Antibody variants against a Plesiomonas surface-adhesin E family protein

The target was a surface-adhesin E family protein from Plesiomonas: MSVFTLLTLMVSISAQAAEETWKPLGSTADGQVYVDTMTATTDDQGITHAQVRLDYVSPTEIGTLLLVGQQSQVRLDCAQKQSATDRISVTQQDGKRFIMASYEAAPFEQIPAGSANALLMSELCSRAM

The starting antibody Fv, numbered sequentially along VH and along VL, was: VH: QVQLVQSGAEVKKPGASVKVSCKASGYTSEDTSRNWMRQAPGQGLEWMGWILNVGAPKTYADKFQGRVTFTLDTSISTAYMELSRLRSDDTAVYYCARGNNVRADDSGYWGQGTLVTVSS VL: DVVMTQSPLSLPVTLGQPASISCRSSQSLQSFNGFSQLHWYLQKPGQSPQLLIYLISTRASGVPDRFSGSGSGTDFTLKISRVEAEDVGVYYCMQYNKGFATFGQGTKLEIK

All structures and binding outcomes described here were computed rather than measured.

In round 1, VH Pro57 to Thr was predicted to be harmful. This CDR-H2 proline had rested against target Thr64 and Leu65, and the variant could not be placed reliably. The rigid ring may have helped shape the loop for that contact.

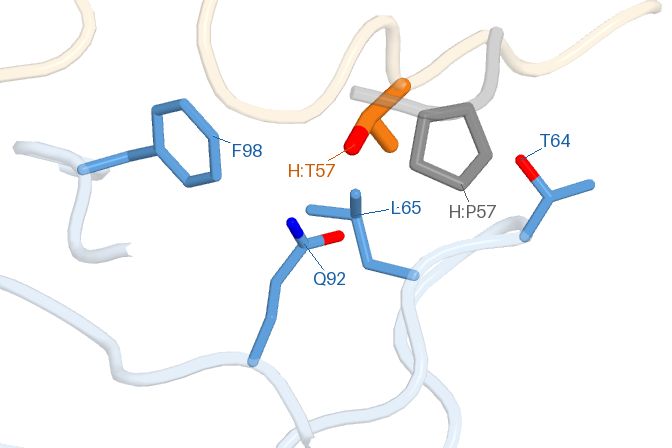
VH Pro57 to Thr is overlaid on the earlier pose near target Thr64, Leu65 and Phe98, with the old side chain gray, the new one orange and target residues blue. The close-ups each come from a single predicted structure, whose polar contacts are dashed; some don't hold up in repeat predictions, and the text doesn't count them.

Round 2 combined VH Asn53 to Trp, VL Asn33 to Gln and VL Leu55 to Tyr, giving a much poorer predicted binder. VL Asn33 had hydrogen-bonded to target Asp30, and VL Leu55 had packed against target Tyr103, Ala106 and Pro107. All three swaps added bulk, so crowding was plausible, but there was no dependable pose to confirm it.

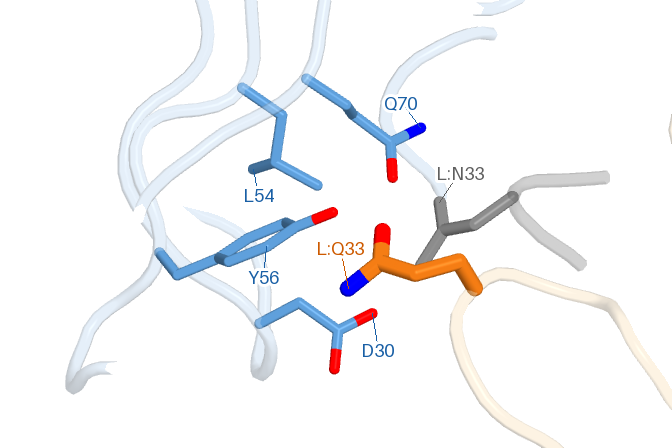
VL Asn33 to Gln is shown with target Asp30, Leu54, Tyr56 and Gln70.

With VH Val102 to Met, VH Asp105 to Ile and VL Gly99 to Ser, the round 3 variant was predicted to bind more weakly. The original residues had only grazed the target and the new pose was uncertain, so the contacts did not explain the loss.

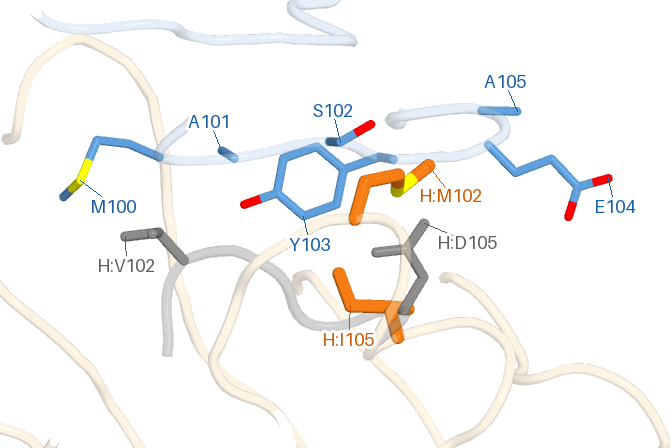
VH Val102 to Met and Asp105 to Ile are overlaid on the earlier pose beside target Met100 through Ala105.

In round 4, VL Phe32 to Gln with VL Asn33 to Arg was predicted to be very harmful. These CDR-L1 swaps replaced a ring lying against target Pro112 and Ser115 and the amide bonded to target Asp30. Although arginine can pair with aspartate, no reliable pose emerged.

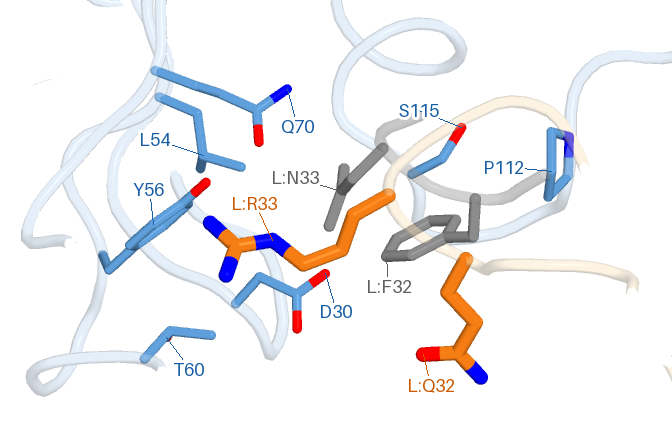
VL Phe32 to Gln and Asn33 to Arg are overlaid on the earlier pose near target Asp30, Pro112 and Ser115.

In round 5, VH Gly99 to Met was predicted to be very helpful, and the variant became the parent sequence. The glycine had made no steady contact, and the methionine only brushed target Tyr103. Further along CDR-H3, however, backbone-to-backbone hydrogen bonds formed from VH Asn100 to target Ser102 and from VH Val102 to target Ser102 and Glu104. Replacing the flexible glycine probably steadied the loop alongside this target strand.

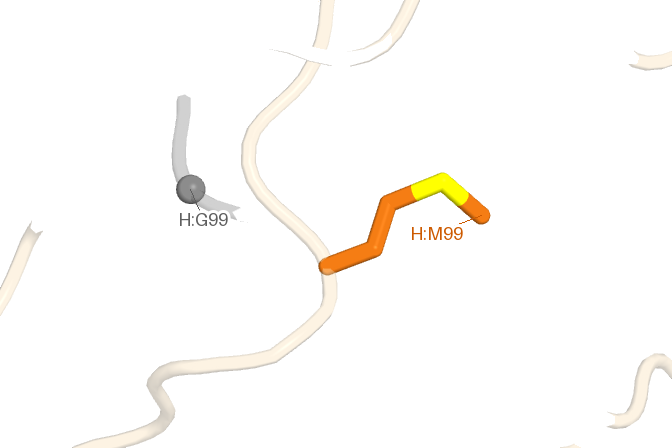
VH Gly99 to Met is shown with the old binder overlaid on the new pose and no target residue close enough to draw.

Round 6 changed VL Ser31 to Asn, and the variant was predicted to bind much worse. A faint contact with target Glu109 gave way to one with target Asp30. The pose shifted and CDR-H3 lost its backbone bonds to target Ser102, suggesting that a small CDR-L1 change could upset pairing elsewhere.

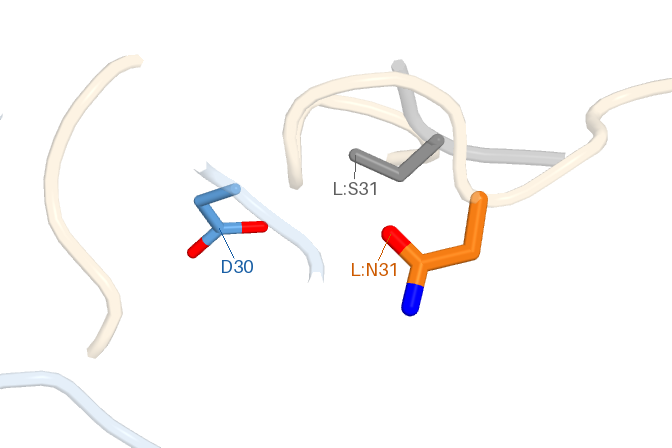
VL Ser31 to Asn is shown near target Asp30, with the old binder overlaid on the new pose.

VH Glu30 to Asn and VH Val102 to Arg, in round 7, made a much poorer predicted binder. The neutral asparagine gave up a salt bridge to target Arg87. The arginine kept neither the valine's backbone bonds to target Ser102 and Glu104 nor its packing against target Tyr103. Either loss could have been responsible.

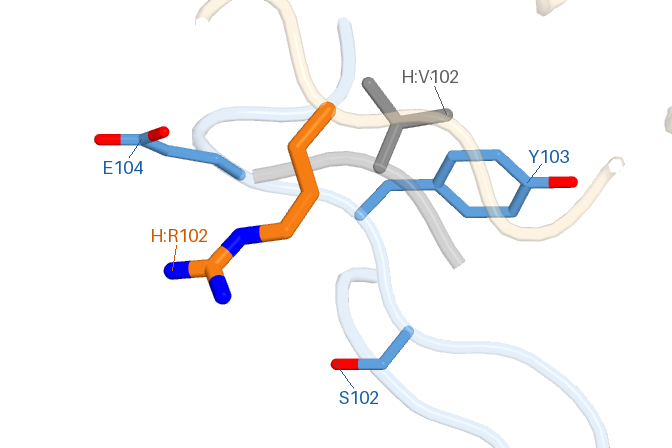
VH Val102 to Arg is shown with target Ser102, Tyr103 and Glu104.

In round 8, VL Tyr54 to Thr was predicted to be very harmful. This framework tyrosine had lain against target Tyr103, whereas threonine made no steady contact and the antibody adopted a different pose. The short side chain probably could not replace the packing between aromatic rings.

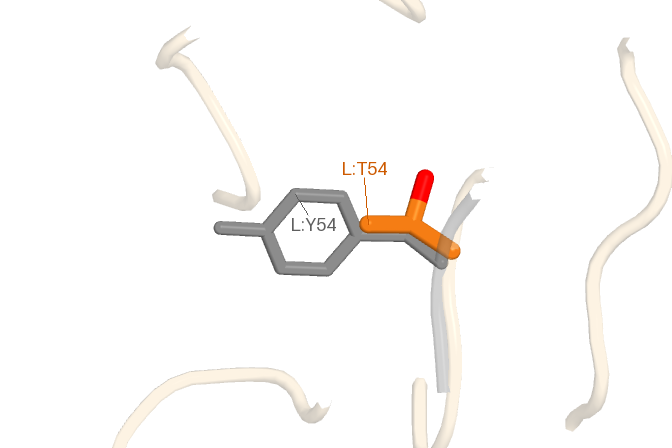
VL Tyr54 to Thr is shown with the old binder overlaid on the new pose and no target residue within drawing range.

The round 9 variant carried VH Val102 to Leu, VL Ser31 to Asn and VL Tyr54 to Asp, and was predicted to bind far more weakly. In its altered pose, VH Leu102 met target Ile62 and Met100 instead of pairing with the strand, and neither new VL residue held a contact. The VL Ser31 swap had already been unfavorable alone, leaving the share of the others unclear.

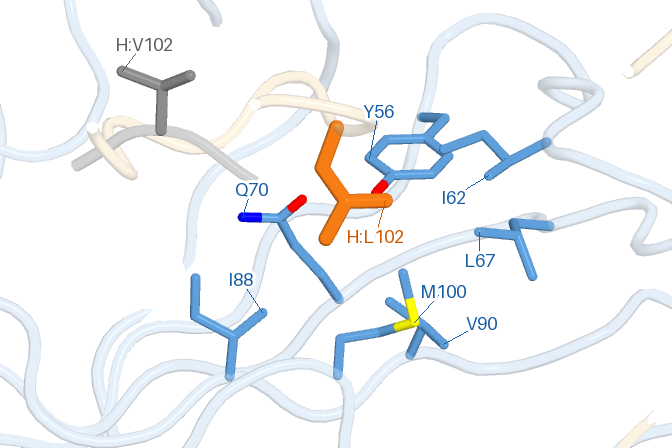
VH Val102 to Leu is shown near target Ile62, Ile88 and Met100, with the old binder overlaid on the new pose.

Round 10 paired VH Glu30 to Thr with VL Gln37 to Ile and produced a much poorer predicted binder. No trustworthy pose was obtained. Threonine lacked the charge for the salt bridge to target Arg87, and isoleucine could not reproduce the glutamine's hydrogen bond to target Tyr103, so both may have contributed.

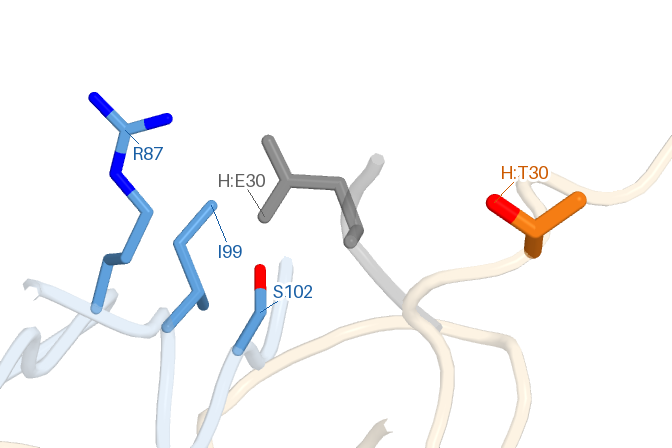
VH Glu30 to Thr is overlaid on the earlier pose near target Arg87, Ile99 and Ser102.

VH Leu52 to Val, in round 11, was predicted to be very harmful. Valine kept the leucine's contact with target Phe98 and added target Met100, but the pose moved and the CDR-H3 backbone bonds to target Ser102 disappeared. The shorter side chain may have drawn the antibody out of alignment.

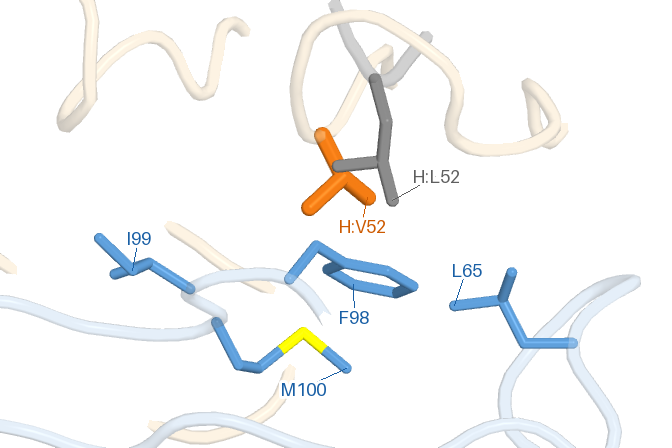
VH Leu52 to Val is shown with target Leu65, Phe98, Ile99 and Met100.

Round 12 introduced VH Thr32 to Ile, VL Gly34 to Val and VL Gln37 to Trp, and the variant was predicted to bind much worse. The first two positions had made little or no contact, while VL Gln37 had hydrogen-bonded to target Tyr103. Added bulk or loss of that bond might have mattered, but the pose was unresolved.

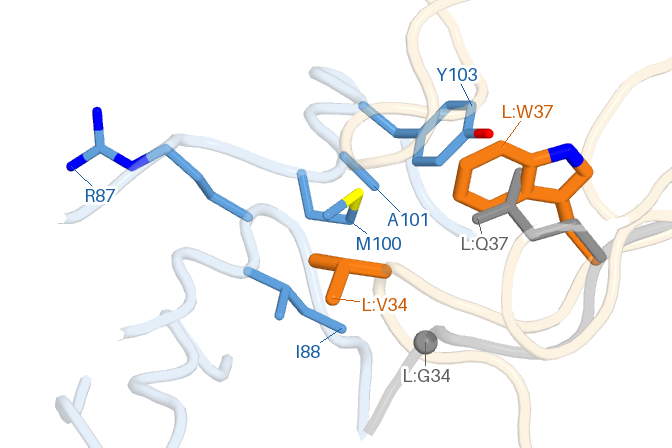
VL Gly34 to Val and Gln37 to Trp are overlaid on the earlier pose near target Ile88, Met100 and Tyr103.

In round 13, VH Gly55 to Asp with VL Gly99 to Ala gave a better predicted binder, which became the parent sequence. Where glycine had made no steady contact, VH Asp55 lightly touched target Gln92 and Lys96, possibly benefiting from the lysine's opposite charge. VL Ala99, like the glycine before it, grazed target Ile62. Elsewhere, VH Asn53 gained packing against target Phe98 and VL Lys98 lost a backbone bond to target Gly63. Neither swap could be credited alone.

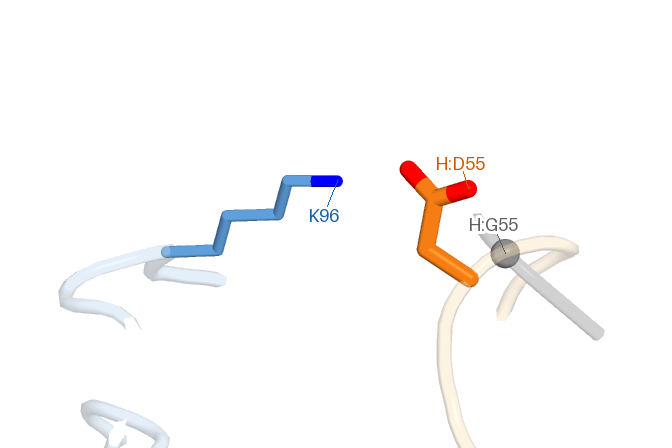
VH Gly55 to Asp is shown with target Lys96.

The round 14 variant, with VH Met99 to Val, VL Phe35 to Ile and VL Lys98 to Leu, was predicted to bind more tightly and became the parent sequence. VL Lys98 had scarcely reached target Ile62, whereas leucine settled against target Ile88 and Met100. VL Ile35 kept part of the phenylalanine's footprint, on target Thr85, Ile88 and Tyr103. VH Val99 only brushed target Tyr103, losing a backbone hydrogen bond that the methionine had by then acquired. A better nonpolar fit around target Ile88 was a plausible reason for the gain, although the swaps were not separated.

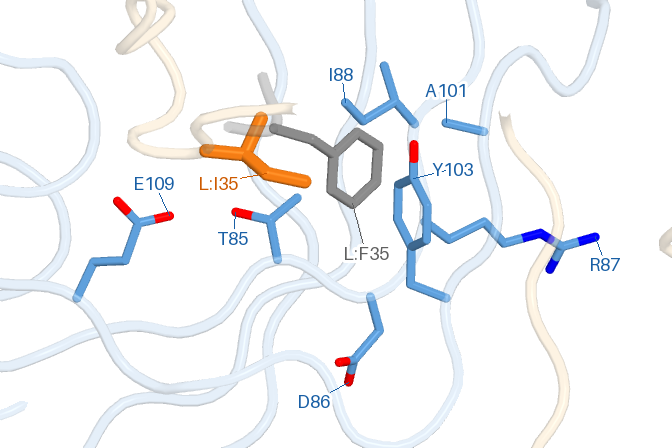
VL Phe35 to Ile is shown with target Thr85, Arg87, Ile88 and Tyr103.

In round 15, VL Asn33 to Leu was predicted to be harmful. The asparagine had hydrogen-bonded to target Ser72 and, through its backbone, to target Asn117. Leucine merely skimmed target Gln70, Ser72 and Ile88, suggesting that this site suited a small polar side chain.

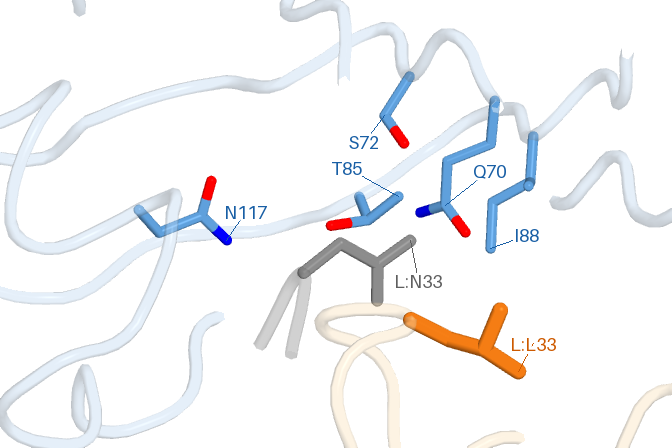
VL Asn33 to Leu is shown with target Gln70, Ser72, Ile88 and Asn117.

VH Trp50 to Leu and VL Ile35 to Thr, in round 16, yielded a much poorer predicted binder. The tryptophan had covered target Ile62 and Met100, while leucine held no contact. VL Thr35 gained a hydrogen bond to target Thr85 but no longer packed against target Ile88 or Tyr103. The new bond apparently did not offset the lost nonpolar contacts.

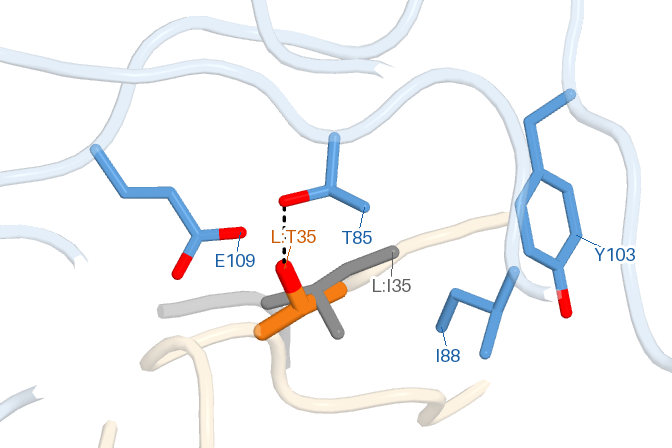
VL Ile35 to Thr is shown with target Thr85, Ile88, Tyr103 and Glu109.

Round 17 combined VH Lys58 to Asn with VL Thr58 to Phe, and the variant was predicted to bind far more weakly. The phenylalanine packed against target Pro107, which threonine had only grazed. However, VH Asn58 kept only part of the backbone bonding to target Thr64, and VH Glu30, Thr32 and Trp50 each lost a contact. The local gain in VL seemed to be outweighed by the losses across VH.

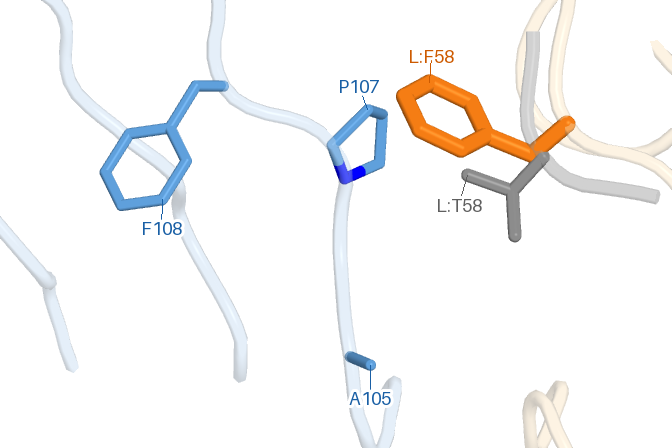
VL Thr58 to Phe is shown with target Ala105, Pro107 and Phe108.

The best design overall came from round 14 and was predicted to bind far better than the start. Its net changes were VH Gly55 to Asp, VH Gly99 to Val, VL Phe35 to Ile, VL Lys98 to Leu and VL Gly99 to Ala, giving this sequence: VH: QVQLVQSGAEVKKPGASVKVSCKASGYTSEDTSRNWMRQAPGQGLEWMGWILNVDAPKTYADKFQGRVTFTLDTSISTAYMELSRLRSDDTAVYYCARVNNVRADDSGYWGQGTLVTVSS VL: DVVMTQSPLSLPVTLGQPASISCRSSQSLQSFNGISQLHWYLQKPGQSPQLLIYLISTRASGVPDRFSGSGSGTDFTLKISRVEAEDVGVYYCMQYNLAFATFGQGTKLEIK

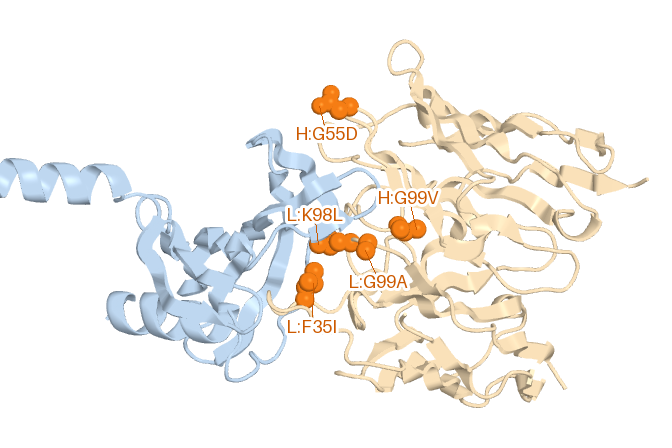
The whole final complex is shown with the target pale blue, the binder pale orange and the side chains that differ from the start as orange spheres.

Overall, the predictions favored a binder whose CDR-H3 backbone, at VH Asn100 and Val102, paired with target Ser102 and Glu104, apparently supported by Met or Val rather than Gly at VH position 99. They favored enclosing target Tyr103 with aromatic VL Tyr54, aliphatic VL Ile35 and Leu55, and hydrogen-bonding VL Gln37 and His39. The nonpolar target surface of Ile62, Leu65, Ile88, Phe98 and Met100 was best matched by hydrophobic VH Trp50, Leu52 and Pro57 with VL Leu98 and Ala99. The preferred design also set acidic VH Glu30 and Asp55 against target Arg87 and Lys96, the small amide of VL Asn33 against target Ser72, and the VH Lys58 backbone against target Thr64.

The predictions disfavored shortening VH Leu52 or VL Tyr54, replacing VH Pro57, enlarging VL Ser31 and making VL Asn33 nonpolar. Combined swaps also argued, less directly, against neutralizing VH Glu30, shrinking VH Trp50 or lengthening VH Val102. New side-chain contacts were not favored when they came at the cost of backbone pairing with the target strand.